Student: The target is a bacterial glycosyltransferase family 2 protein: MNKLTVAIITYNEENNIERCITSVKEIADEVLVVDSFSTDKTEEIATRLGARFVKNPFAGHIEQKNFALDLSTHDYVLSLDADEALSPELLTQIKIVKKNFNMNGYRFNRLTNYNGHWVRHCGWYPDTKLRLIKKGKARWGGENPHDILQMTVNEGTGFLNGDLLHYSYDSITAHVTQTNKFTTIAAHAAFKQGKRSSVFKIVTRPVFKFFRDYFIKGGFLDGRYGFIICCINSLYALLKYSKLHELQLGKKI

The starting minibinder is: MEKELLEFLVKAIVTKADNYEEYKDDPDVLEILEDTVRMAELAEKIFRKGLEKREKGLPGFGLSPEELEKLIEEAEEAKRKAEEAIREWEERQ

Computed backbone of the complex, before any changes:
Amino acid sequence: MNKLTVAIITYNEENNIERCITSVKEIADEVLVVDSFSTDKTEEIATRLGARFVKNPFAGHIEQKNFALDLSTHDYVLSLDADEALSPELLTQIKIVKKNFNMNGYRFNRLTNYNGHWVRHCGWYPDTKLRLIKKGKARWGGENPHDILQMTVNEGTGFLNGDLLHYSYDSITAHVTQTNKFTTIAAHAAFKQGKRSSVFKIVTRPVFKFFRDYFIKGGFLDGRYGFIICCINSLYALLKYSKLHELQLGKKI
Amino acid sequence: MEKELLEFLVKAIVTKADNYEEYKDDPDVLEILEDTVRMAELAEKIFRKGLEKREKGLPGFGLSPEELEKLIEEAEEAKRKAEEAIREWEERQ
């Protein structure tokens, strides 16, 4: 079998790190944890589970993830967030390809947990990620905090069945808080680009967003949480266009 | 719940399409009409998915095939009215 490093970056992940490391135990020849000076039990837990633990100042998600990639011992690296874990099916598929890696990169879908519910619709799934790569063939890029791992050359990648589990939202409150923060950023960006809102857009764009996400993108198949998520998705549109309109009027947001 | 939401959507679309005379002089009239067309197209797409689900033996969002077909006709007529209103508005410019 080819050898594999699992690379994880952390900051105060005591509630997540054990699940992440445990999920990769059977396939990792090295578990590398690059930590931004956590103040909780992250180091204690990771070290107890046999991780190679390295502290590094945080300069951004892209920078920290590339630092971890470069520090990895083995030629193949699986990059995970601390709040992620392999599903049993994905673990099995990685075991199979680890016998003989025939691609320089492998993609698979990420499945998000929303307060105990696995969200398969609402425009959130499938969410295909590149995460298993050969060193030197891929780098983290994009714009922080929206980092993306990309092949450095235009090569084909393999696709693995089975989901990467993402424990993203612990509460409806967390989802709403992030929505409020991101709509402020989005409104400022749109305003600087010369984009404009109107009272009509404030009313109609959330309605369109809800109906598309709920009925076309299958939000109704996610039960009660599907309805809630689609409502908060439409709240994003409401807040963005309302905040943009306020900027046009010279008001603070 | 799905049936009532979809019936409300169509009612809102039809109301906008049927009442062009009430907002024809509004400075946002073109945006109103174009959004009415877009919403009617979305509604029609949803209802055709409902018919597809019925063909596979699944619930069609709580709507019978006859109800879905009627709602498609209403959405199509609302779209036609909004498109005609756009043409009339453009000719007045």

All structures and binding effects here are predictions, not experimental findings.

Would the variant with M1E and I32Y outcompete the starting design, our first reference?

Tutor: No, it would plausibly lose badly. In the reference, binder Met1 rests on target Phe227 and binder Ile32 on Phe200; the variant has no reliable pose. Charge beside one ring or extra bulk beside the other could be responsible.

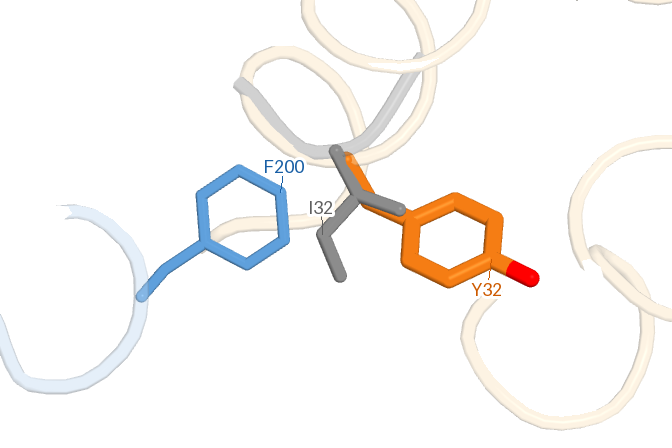
I32Y near target Phe200, overlaid on the reference pose, with the old side chain gray, the new one orange and target residues blue. Throughout, dashed lines are the polar contacts of just the one model drawn; the text follows the consensus of the predictions, so the two can differ.

Student: Would D35E with K45E hurt how this binder sticks?

Tutor: No, it should help, and this becomes the reference. Binder Asp35 touches target Phe200 and hydrogen-bonds to Thr204. The longer glutamate gives up the ring contact, keeps the bond and reaches target Arg205 for a salt bridge. Binder position 45 lies against target Ile216 either way. The bridge may explain the gain, though neither mutation appears alone.

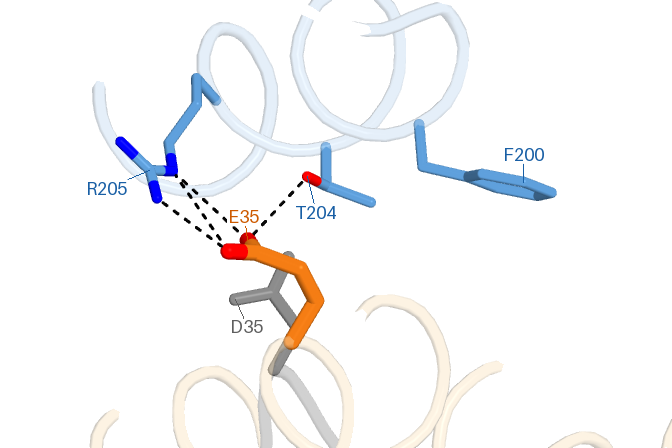
D35E with target Phe200, Thr204 and Arg205.

Student: Should I32Y with F61L go into affinity maturation?

Tutor: No, the pair is predicted to undermine binding severely. Binder Ile32 normally meets target Phe200, while Phe61, in a binder loop, covers target Phe215 and Phe220. No dependable pose remains. Both variants containing Tyr32 fare this way, which makes it suspect without clearing Leu61.

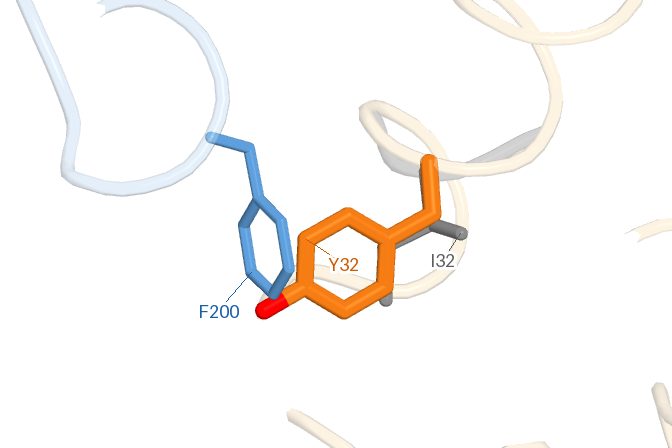
I32Y near target Phe200, overlaid on the reference pose.

Student: Is the variant with R38E and F61Y worse at binding than the reference?

Tutor: Yes, it is predicted to be worse. Binder Arg38 sits near the like charge of target Arg205; glutamate makes a salt bridge there and still touches Phe208. Binder Tyr61 keeps target Phe215 and Phe220. These contacts don't explain the loss, though the new hydroxyl may be awkward among hydrophobic rings.

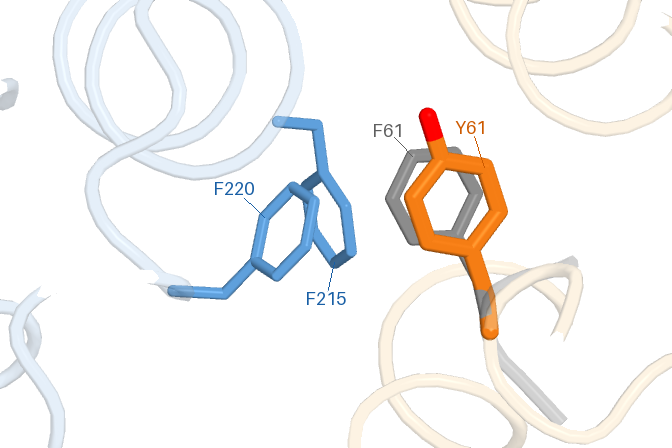
F61Y with target Phe215 and Phe220.

Student: Would E31R with E45K outcompete the reference?

Tutor: No, it would plausibly fall far behind. Binder Glu31 hydrogen-bonds to target Ser198 and leans on Phe200 and Lys201, and binder Glu45 touches target Ile216. The variant's placement is uncertain. Since the starting design accommodates Lys45, I suspect Arg31, which would bring positive charge beside the target lysine.

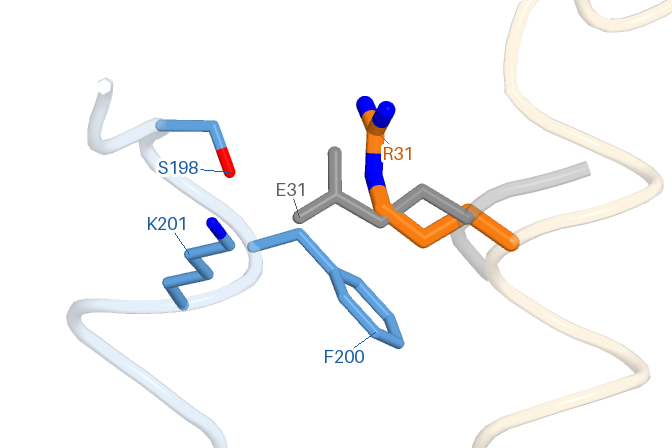
E31R with target Ser198, Phe200 and Lys201.

Student: Would L9R with E35W weaken the binder's hold?

Tutor: Yes, it's predicted to hurt greatly, leaving no trustworthy pose. Arginine puts charge where binder Leu9 meets target Phe211, and tryptophan cannot reproduce binder Glu35's pairing with target Thr204 and Arg205. Either could be enough.

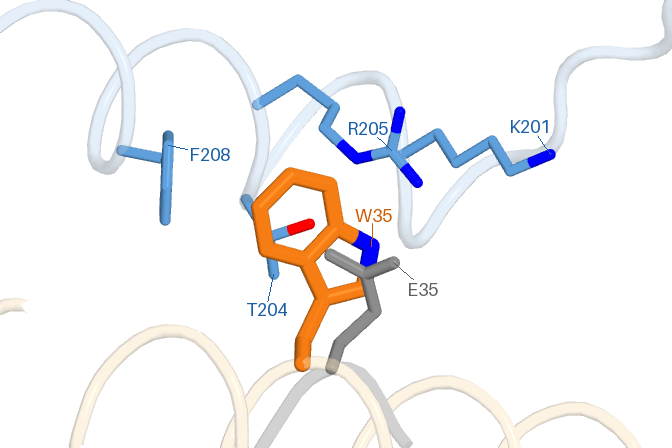
E35W near target Lys201, Thr204, Arg205 and Phe208, overlaid on the reference pose.

Student: Do L5V and E31D belong in affinity maturation?

Tutor: No, together they seem to reduce predicted binding. Binder Leu5 touches target Phe210 and Phe211, but valine reaches only Phe211. Binder Asp31 keeps the bond to target Ser198 while losing Phe200 and Lys201. Binder Glu2 also lets go of target Tyr214, although Glu35 gains packing against target Thr204. Shorter side chains probably cover too little surface.

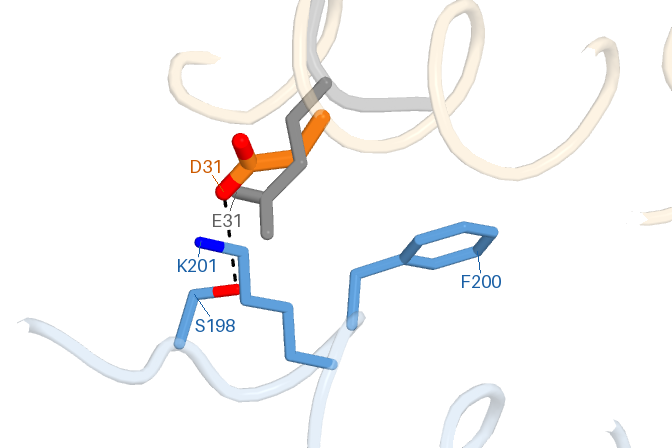
E31D with target Ser198, Phe200 and Lys201.

Student: Does the variant with I46N and F61I bind worse than the reference?

Tutor: Yes, far worse in the prediction, with no clear pose. Binder Ile46 nestles among target Phe211, Phe215 and Ile216, where polar asparagine would find few hydrogen-bond partners. Isoleucine at binder position 61 also removes the ring facing target Phe215 and Phe220. Both could weaken this hydrophobic patch.

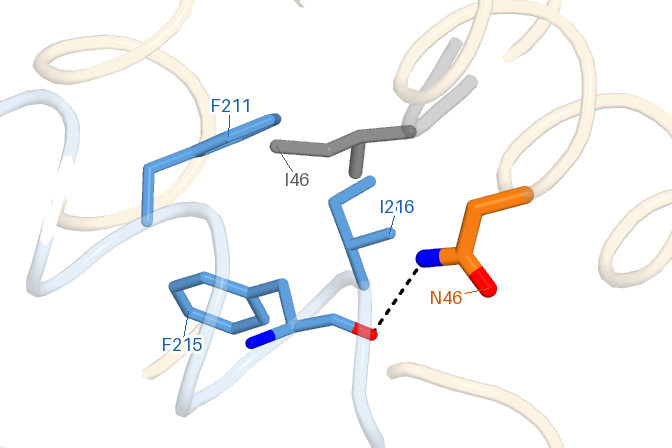
I46N with target Phe211, Phe215 and Ile216.

Student: Would L9I with R38I beat the reference to the target?

Tutor: No, it would plausibly lose. Binder position 9 still touches target Phe211, and position 38 keeps target Phe208 while shedding the repulsion from Arg205. However, binder Met39 loses target Val207. Isoleucine branches close to the backbone, which may disturb the fit of these helices.

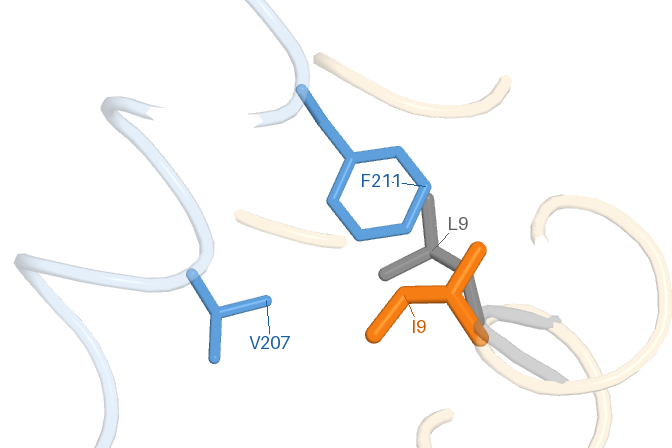
L9I with target Val207 and Phe211.

Student: Would L9R with M39L hurt binding?

Tutor: Yes, the predicted damage is large. Binder Leu9 ordinarily contacts target Phe211, and binder Met39 spans Val207 and Phe208; here the pose is unresolved. This recurs with Arg9, suggesting that charge suits that spot poorly, while Leu39's own effect is unknown.

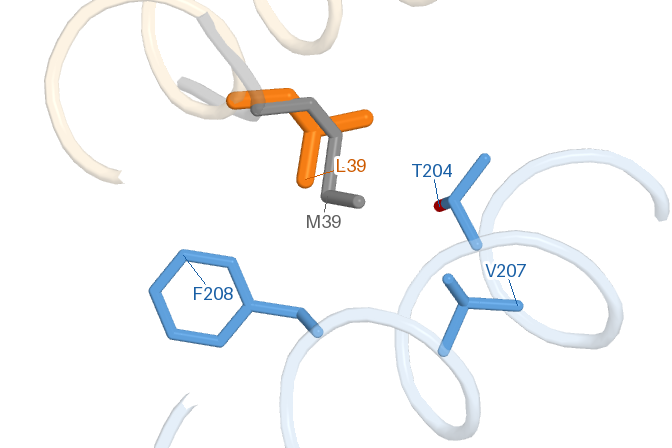
M39L near target Thr204, Val207 and Phe208, overlaid on the reference pose.

Student: Should D28W with R38W enter affinity maturation?

Tutor: No, predicted binding declines. Binder loop residue Asp28 touches target Phe200, whereas tryptophan finds no lasting contact. Binder Trp38 keeps target Phe208 and lies against Arg205 without the repulsion. That apparently doesn't compensate, so larger rings need not improve an interface.

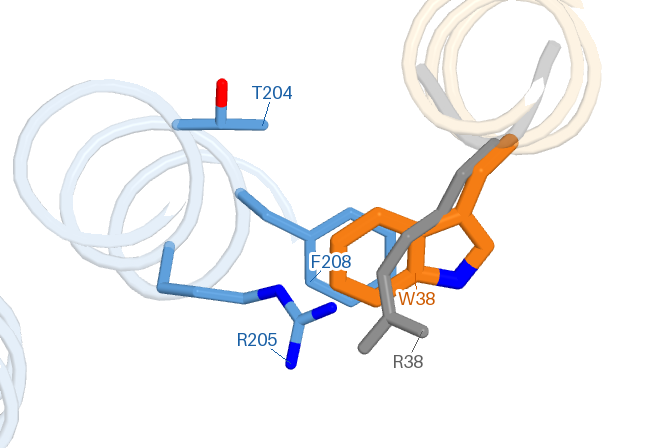
R38W with target Thr204, Arg205 and Phe208.

Student: Is the variant with I32E and R38K a weaker binder?

Tutor: Yes, it's expected to be weaker. Binder Glu32 still touches target Phe200, but places charge against it. Binder Lys38 retains the repulsion from target Arg205 and loses Phe208. Elsewhere, binder Lys16 gains target Phe200, while binder Glu31 trades that ring for a salt bridge with Lys201. Poorer hydrophobic packing may outweigh those additions.

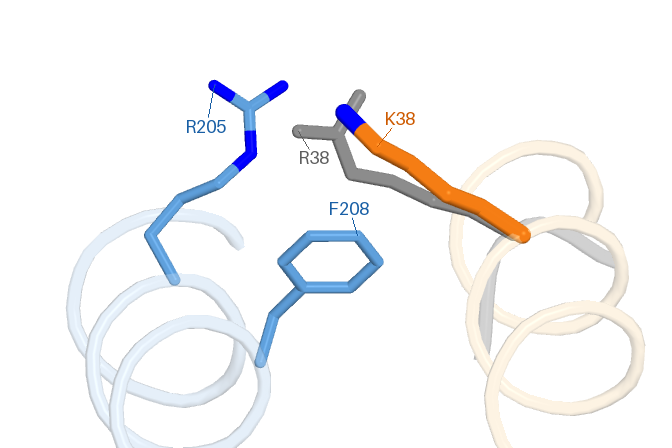
R38K with target Arg205 and Phe208.

Student: Would E2Y with E35L outcompete the reference?

Tutor: No, it would plausibly lose by a wide margin, and no pose is convincing. Binder Glu2 hydrogen-bonds to target Tyr214 and touches Phe215, an arrangement tyrosine might disrupt. Leucine at binder position 35 cannot bond to target Thr204 or Arg205. Like the Trp35 variant, this suggests that an acid matters there.

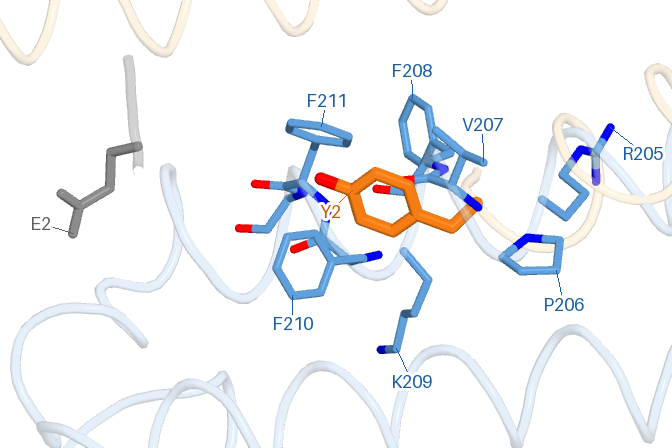
E2Y with target residues Arg205 through Arg212, overlaid on the reference pose.

Student: Would E2Q with I72L hurt the binder's grip?

Tutor: No, it should actually help, and both carry forward into the reference. Binder Gln2 gives up target Tyr214, keeps Phe215 and adds Phe220. Binder Leu5 gains target Phe215, while binder Lys53 slips from Phe220. A neutral amide may suit these rings better than an acid. Binder position 72, in the third helix, has no steady target contact before or after, but could contribute indirectly.

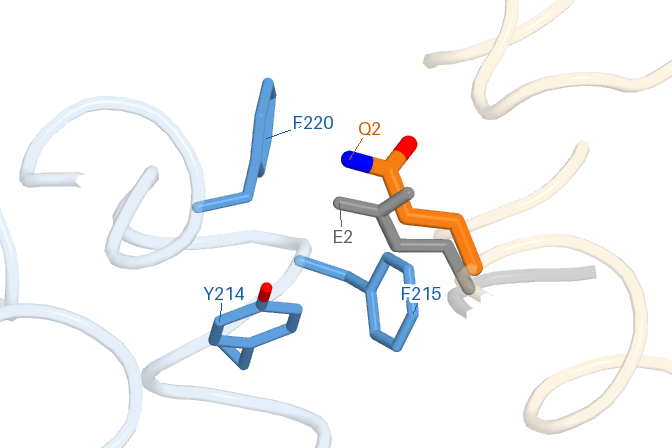
E2Q with target Tyr214, Phe215 and Phe220.

Student: Should L5F with R38F go into affinity maturation?

Tutor: No, modelled binding drops sharply and the pose becomes unreliable. Binder Leu5 fits against target Phe211 and Phe215, and binder Arg38 against Phe208. Rigid rings may crowd either site.

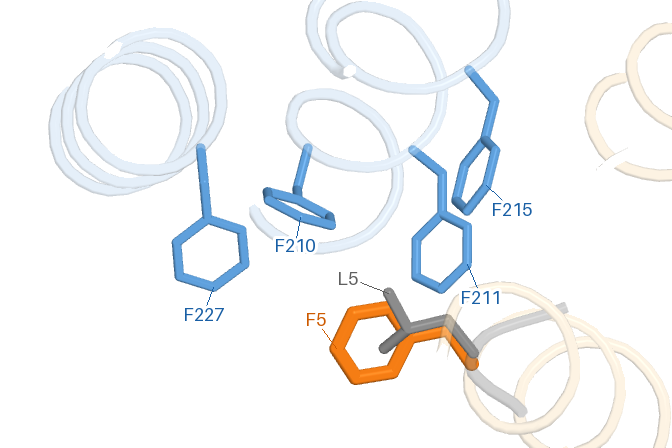
L5F with target Phe210, Phe211, Phe215 and Phe227.

Student: Is the variant with L5M and K53R worse at binding than the reference?

Tutor: No, it's predicted to be better, so both stay. Binder Met5 keeps target Phe211 and Phe215 and adds Phe210 and Tyr214, probably because its flexible chain can thread between rings. Binder Arg53 settles against target Phe220, which lysine only grazes. Either mutation could supply the gain.

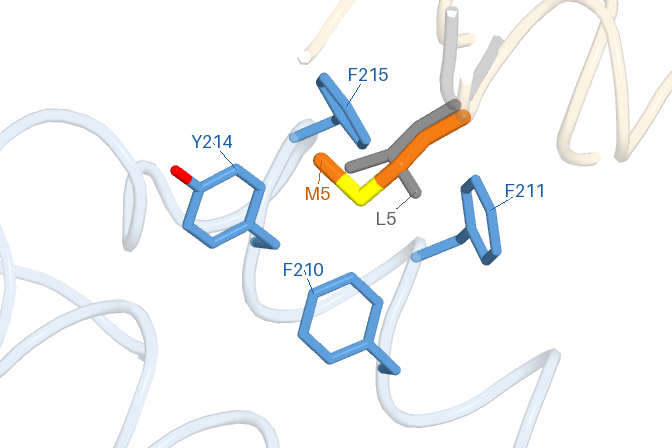
L5M with target Phe210, Phe211, Tyr214 and Phe215.

Student: Which design is best overall?

Tutor: That one, carrying E2Q, L5M, D35E, K45E, K53R and I72L. It has a confidently modelled interface and is predicted to bind far better than the start: MQKEMLEFLVKAIVTKADNYEEYKDDPDVLEILEETVRMAELAEEIFRKGLERREKGLPGFGLSPEELEKLLEEAEEAKRKAEEAIREWEERQ

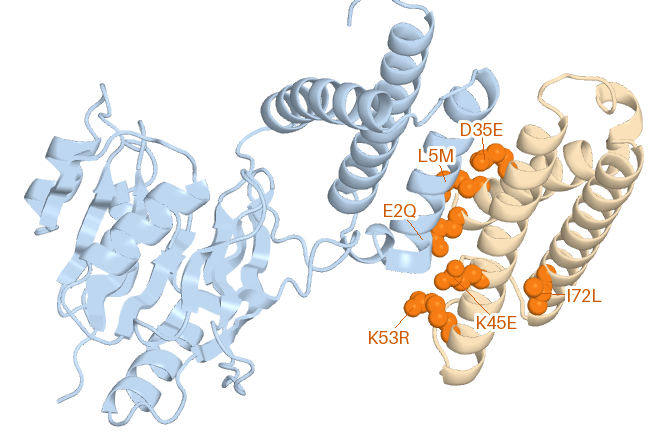
The final complex, with the target pale blue, the binder pale orange and side chains that differ from the start as orange spheres.

Student: What does this target want from a binder?

Tutor: The predictions favor hydrophobic coverage of its helical surface from Val207 to Phe220. The binder supplies Met5, Leu6 and Leu9 from its first helix, Met39, Leu42 and Ile46 from its second, and Phe61 from a loop. Neutral Gln2 and long Arg53 border that patch, and Ile32 covers target Phe200.

They also favor long acids facing the target's polar residues: binder Glu31 with Ser198, Glu35 with Thr204 and Arg205, and Glu45 with Arg212, a salt bridge in the final model. Binder Arg38 seems worth keeping against target Phe208 despite the nearby like charge, as every variant replacing it loses.

The predictions discourage charge at binder position 9, a polar residue at 46, tyrosine or glutamate at 32, valine or phenylalanine at 5, and losing the acid at 31 or 35. Because the mutations all come in pairs, each single-position preference remains an inference.